# Fitting a nanobody to a stress-response A/B barrel protein

The starting design is a 121-residue nanobody that sits against helices of its target, a stress-response A/B barrel domain-containing protein from Flavobacteriales.

Target sequence: MLAHHVFFWLKDDVTKEEMNTFHQALKDLKPIAESTFFHVGTPANIERDVIDASYSFSLFLAFETMEQFEAYQKHPQHLEFLNGPNKLAKRVLIYDAD

Starting nanobody: QVQLVESGGGMVQPGGSLRLSCAASGFLIKIYYMSWVRRAPGKGPEWVSTIDPFNGKTSYADSVKGRFTISRDNAKNTLYLQMNSLKPEDTALYYCARSFYTEGELIFLHWGQGTQVTVSS

Folding the sequences together gives this model.
């Protein structure tokens, strides 16, 4: 099983409308992710020194097989996300674990 | 829900002008590559024009370059195509499309229903 966890920091000048569109664009990835788990979130309201809550959005996916992950990565809607909404991000960080 | 609704088509004589509109809902056009595509009778789709959402750069098919102008009003979430010096070969059903580039190729995932443009004497 591949755990694929992506964190997004949006640019400082994004508007509320742009933020809402980005959030919806992340949620719209659910139908193309043939994953056992799909979650889109924002930093939980939990304060500890070891918690990095500086990101804007989190996308978490779990895939049973590498083939499913690769199919997601090549999907036209995922490529569209990278070309459009993802340009609102100033930083993206990914943790992959198996 | 993504929706694209084209309007502004009609009948014009050669040399005339039309302005097409595409009202978008369910997303912001300012962060997507937006395109006009047309389908002439008995023919497949032909790319007409695209606007880059982030730098505003426009591109056009050679057959319309200098006559057509793509533009947008981000506040109204609306895409436009100004068509001048219209020719009979511009007769087609015109679609607004949300698009993106991959490997140098432009892909159209979402389309409107189209608006008919007819150029005849």
């Amino acid at each position: 099983m591949l755990a694929h966890h992506v964190f997004f920091w949006l640019k400082d000048d994004v508007t509320k409308e742009e933020m809402n569109t980005f959030h919806q664009a992340l949620k719209d990835l659910k139908p193309i992710a043939e994953s056992t788990f799909f979650h889109v979130g924002t930093p939980a309201n939990i304060e500890r020194d070891v918690i990095d809550a500086s990101y804007s959005f989190s996308l978490f996916l779990a895939f049973e097989t590498m083939e499913q992950f690769e199919a997601y990565q090549k999907h036209p809607q995922h490529l569209e996300f990278l070309n459009g909404p993802n340009k609102l991000a100033k930083r993206v960080l990914i943790y992959d674990a198996d | 829900q993504v929706q694209l609704v084209e309007s502004g088509g009609g009948m014009v004589q050669p040399g005339g002008s039309l302005r097409l509109s595409c009202a978008a809902s369910g997303f912001l056009i300012k962060i997507y590559y937006m395109s006009w595509v047309r389908r002439a009778p008995g023919k497949g789709p032909e790319w007409v024009s695209t606007i880059d959402p982030f730098n505003g750069k426009t591109s056009y098919a050679d057959s319309v370059k200098g006559r057509f102008t793509i533009s947008r009003d981000n506040a109204k979430n609306t895409l436009y195509l100004q068509m001048n010096s219209l020719k009979p070969e511009d007769t087609a059903l015109y679609y607004c499309a949300r698009s993106f580039y991959t490997e140098g190729e432009l892909i159209f995932l979402h389309w409107g229903q189209g608006t008919q443009v007819t150029v005849s004497s």

Numbering runs sequentially along each chain, with no antibody scheme. In the binder's first loop, CDR1, L28 lies against target E17, E18 and T21, K30 pairs with E18, and I31 and Y32 meet P85. In CDR2, F54 rests on target G84 and K87. In CDR3, R98 forms a salt bridge with target E80, which F100 and L109 also touch. All structures and binding effects here are predictions, not measurements, and may be mistaken.

1. Should we expect K30R/I31V/D52R to leave predicted binding intact, or change it? Change it, for the better. R30 keeps the salt bridge to target E18, while the smaller V31 holds P85 and L88 and adds T21. R52 makes no steady contact. Binder F54 and L109 gain target L88 and Q77 respectively, though binder Y101 loses its backbone hydrogen bond to N83. No substitution can be credited alone, and this variant becomes the working design.

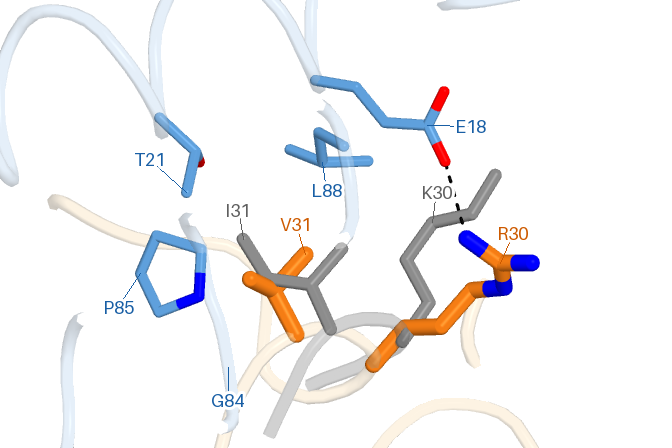
I31V and K30R near target E18, T21, P85 and L88, with old side chains gray, new ones orange and target residues blue. Dashes in these pictures mark polar contacts in a single prediction; a bond that most other predictions lack is treated as absent in the text.

2. Does L28S/F54K/F100L make the nanobody bind better? No, it is predicted to bind far worse. S28 trades leucine's packing for a backbone hydrogen bond to target T21. K54 gives up target G84, K87 and L88 and brings a positive charge near the target's K11, while L100 keeps its predecessor's partners. Lost hydrophobic packing and charge repulsion are plausible causes.

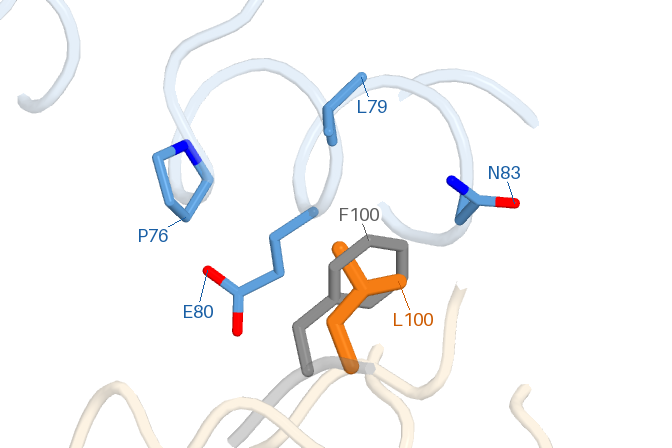
F100L beside target P76, L79, E80 and N83.

3. How does L109H affect the computed favorability of binding? It goes down. Histidine gains a hydrogen bond to target E80, and binder Y101 regains its bond to N83, but position 109 no longer touches target P76. Leucine's nonpolar fit against the proline seems worth more than these bonds, and L109 stays.

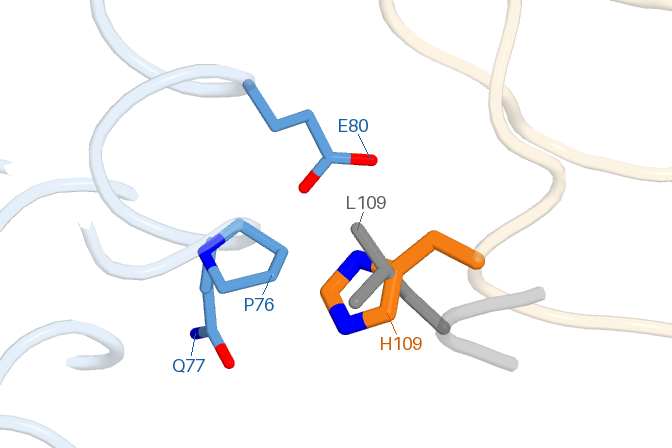
L109H beside target P76, Q77 and E80.

4. Tighter or looser binding after R30Y/R98N/I107L? Far looser, by prediction, with no reliable placement on the target. The arginines form salt bridges to target E18 and E80, which neutral replacements cannot do. That is a likely cause, although binder I107, which lies on target P76, changes too.

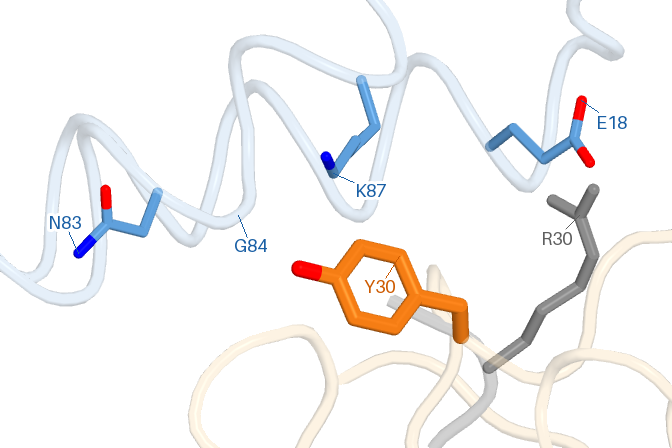
R30Y with target E18, N83, G84 and K87.

5. Is the effect of L28P/V31I/Y32F on predicted affinity positive, negative or null? Strongly negative, and the complex is too uncertain for new contacts to be read. Proline may distort the loop beside target E17, E18 and T21, while F32 removes a hydroxyl from the ring that meets E80 and P85. Isoleucine at 31 fits in the starting design, making it a less obvious suspect.

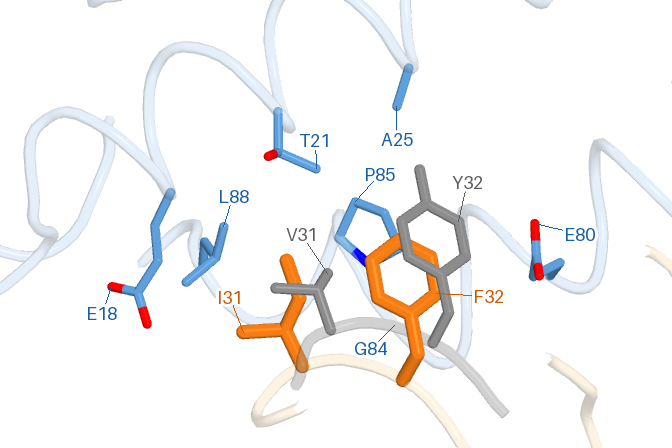
V31I and Y32F near target T21, E80, P85 and L88.

6. Should we expect Y33F/N55D to alter binding or leave it alone? Predicted binding improves. Binder Y33 has no steady contact, whereas F33 settles against target N83, perhaps more easily without the hydroxyl. Position 55 has no lasting partner before or after, but its contribution cannot be excluded. Both substitutions join the working design.

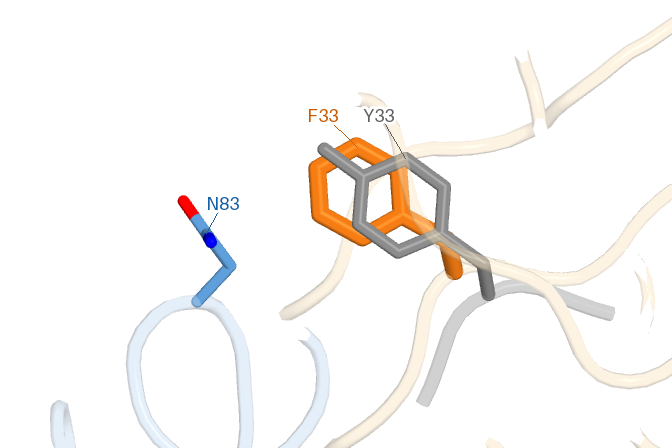
Y33F beside target N83.

7. Does Y32N/T102V improve binding? No, modelled binding is much weaker, and no dependable pose emerges. Binder T102 only grazes target L79, whereas Y32 lies against E80 and P85. Replacing that broad ring with a short polar amide is the likelier problem.

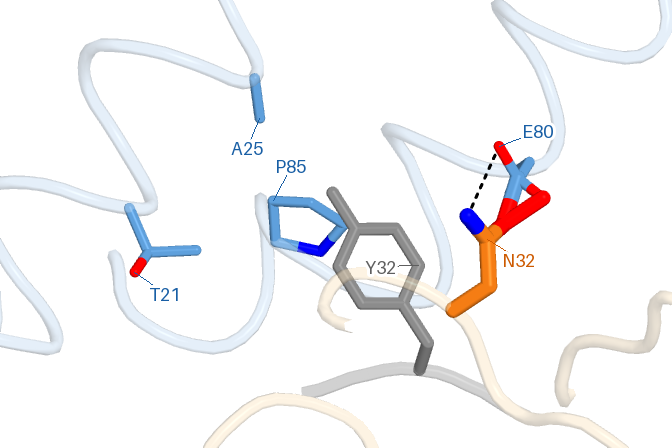
Y32N near target T21, A25, E80 and P85.

8. What happens to the favorability of binding with V31I/Y32H/S99Y? It falls sharply in the prediction, leaving the nanobody's position unresolved. Histidine offers target E80 and P85 a smaller, more polar ring. Binder S99 has no steady target contact, but a bulky tyrosine there could disturb CDR3. Neither effect is separated from that of V31I.

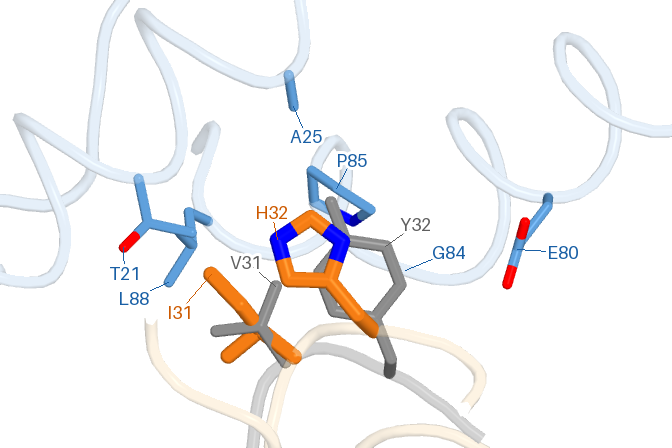
V31I and Y32H near target T21, E80, P85 and L88.

9. Tighter or looser after E103D? Neither, really: predicted binding is about the same. This CDR3 position has no steady hold on the target with either acid, so shortening it while keeping the charge plausibly matters little. The working design retains E103.

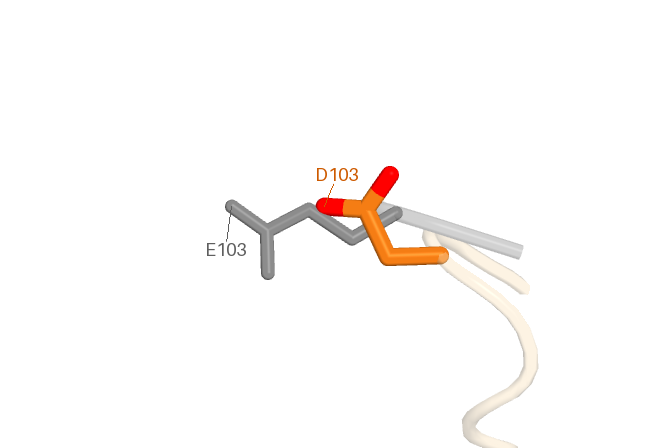
E103D, with no target residue close enough to be drawn.

10. Is the effect of F54Y on computed affinity positive, negative or null? Positive. The ring keeps target K87 and L88, and now also lies against G84 and hydrogen bonds to its backbone. Glycine leaves its backbone accessible, which probably suits tyrosine's hydroxyl. Unlike L109H, this substitution adds a hydrogen bond without giving up packing, and it is carried forward.

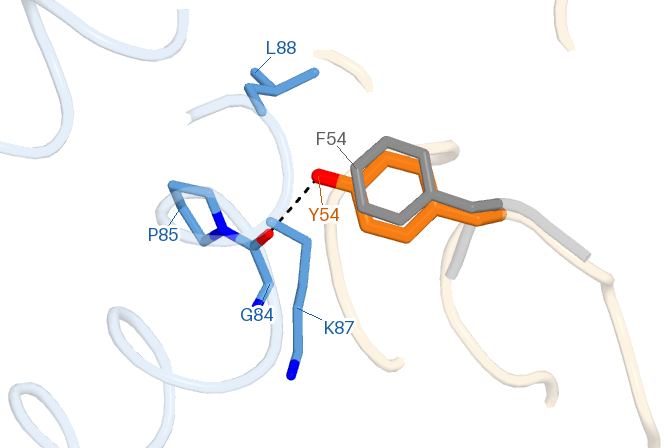
F54Y beside target G84, P85, K87 and L88.

11. Should we expect binding to stay intact with Y32L/P53L, or to change? It is predicted to change greatly for the worse, with no trustworthy bound arrangement. L32 cannot offer target E80 and P85 a flat aromatic face. Binder P53 only brushes target N83, but its rigidity may help position Y54.

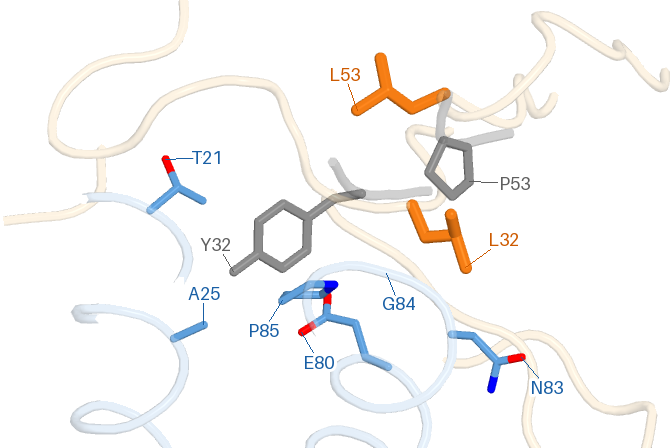
Y32L and P53L laid onto the earlier design's pose, near target E80, N83, G84 and P85.

12. Does V31I/P53F strengthen binding? No, predicted binding is far weaker, and the docking is uncertain. I31 adds bulk where valine meets target T21, P85 and L88, while F53 puts a large ring where proline scarcely reaches N83. Crowding or a reshaped CDR2 is possible, but there are no reliable contacts to confirm either.

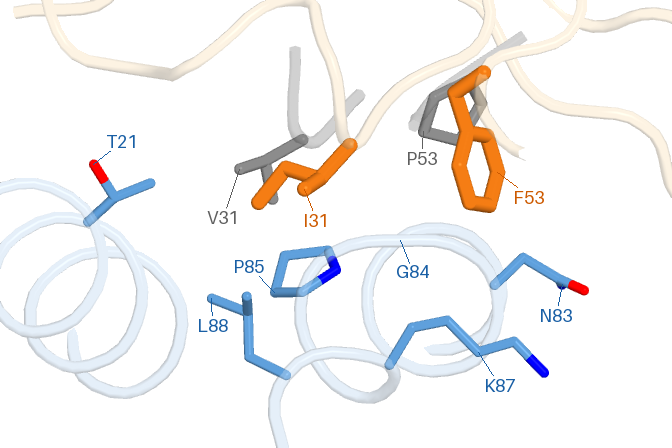
V31I and P53F near target T21, N83, P85 and L88.

13. How is the modelled favorability of binding affected by F27L/R30H/F33H? It goes down. H30 touches and hydrogen bonds to target E18, but the salt bridge is gone, which may explain part of the drop. L27 loses a faint contact with target T21, H33 skims N83 much as phenylalanine now does, and binder L109 slips off target P76.

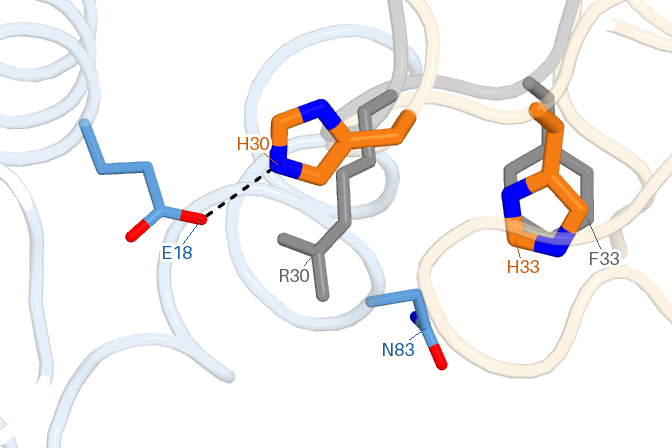
R30H and F33H with target E18 and N83.

14. Tighter or looser after F27M/V31F/F33L? Much looser, as computed, and the complex cannot be modelled with confidence. Binder F27 and F33 make only glancing contacts, while V31 nestles among target T21, P85 and L88. Phenylalanine may be too large for that space, though the other substitutions could contribute.

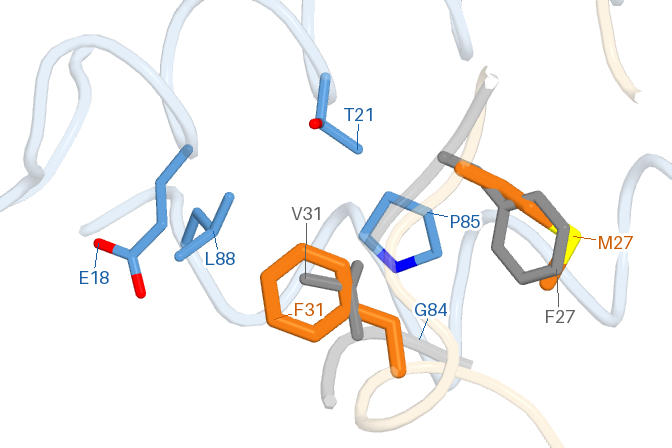
V31F and F27M near target E18, T21, P85 and L88.

15. Is the effect of F33L alone on predicted affinity positive, negative or null? Negative. Leucine loses the ring's light touch on target N83. So small a contact hardly explains the result, and phenylalanine may also support the surrounding loops. The milder decline suggests that F27M, V31F or both add to the previous variant's loss.

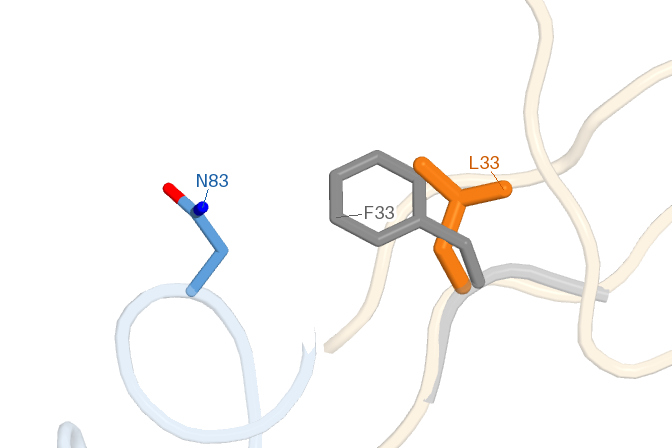
F33L beside target N83.

16. Should we expect P53V/Y54R/F100W to preserve binding or change it? Predicted binding becomes far worse, with no convincing pose. The variant removes CDR2's proline and the tyrosine that bonds to target G84, and enlarges the ring facing L79, E80 and N83. Any of these could be responsible.

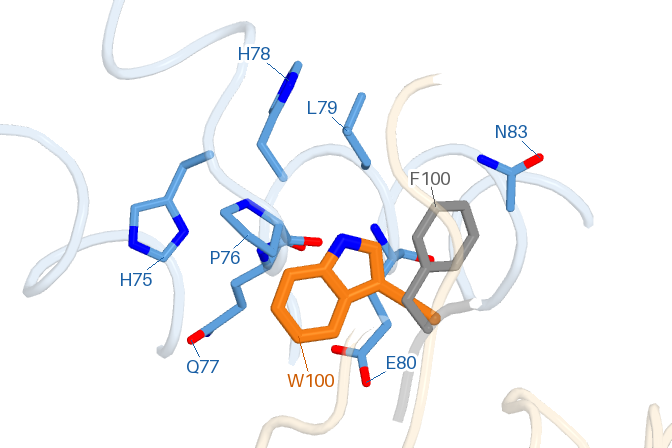
F100W laid onto the earlier design's pose, near target P76, L79, E80 and N83.

The best design overall is variant 10, which carries K30R/I31V/Y33F/D52R/F54Y/N55D. It is predicted to bind far better than the start, with moderate confidence in its modelled interface.

Final nanobody: QVQLVESGGGMVQPGGSLRLSCAASGFLIRVYFMSWVRRAPGKGPEWVSTIRPYDGKTSYADSVKGRFTISRDNAKNTLYLQMNSLKPEDTALYYCARSFYTEGELIFLHWGQGTQVTVSS

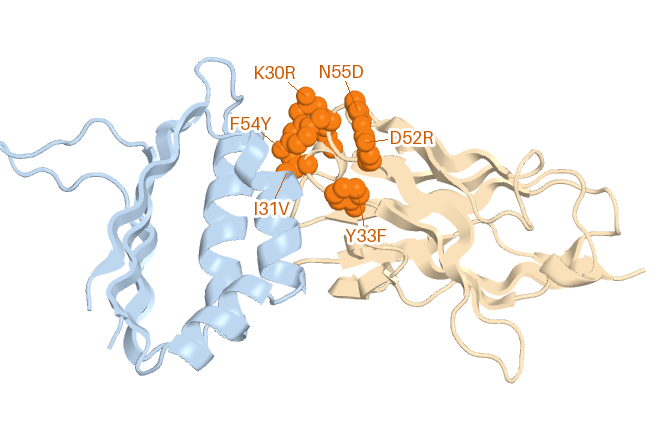
The whole final complex, with the target pale blue, the binder pale orange and side chains that differ from the start as orange spheres.

For this target, the predictions favor salt bridges combined with close packing on the helices. Binder R30 and R98 supply positive charge for target E18 and E80. Aliphatic side chains suit binder L28 beside target E17 and T21, compact V31 against P85 and L88, and I107 and L109 against P76. Aromatic rings suit binder Y32 at target E80 and P85, F100 along L79 and N83, and F33 at the edge. The clearest single gain is binder Y54, which packs while bonding to the backbone of target G84.

The predictions disfavor histidine at binder position 109 and leucine at 33. On evidence from combined substitutions only, they also argue against neutralizing the bridging arginines, replacing L28, Y32 or P53, enlarging V31, or putting a positive charge at 54. New hydrogen bonds appear most useful when the existing packing and charge pairs survive.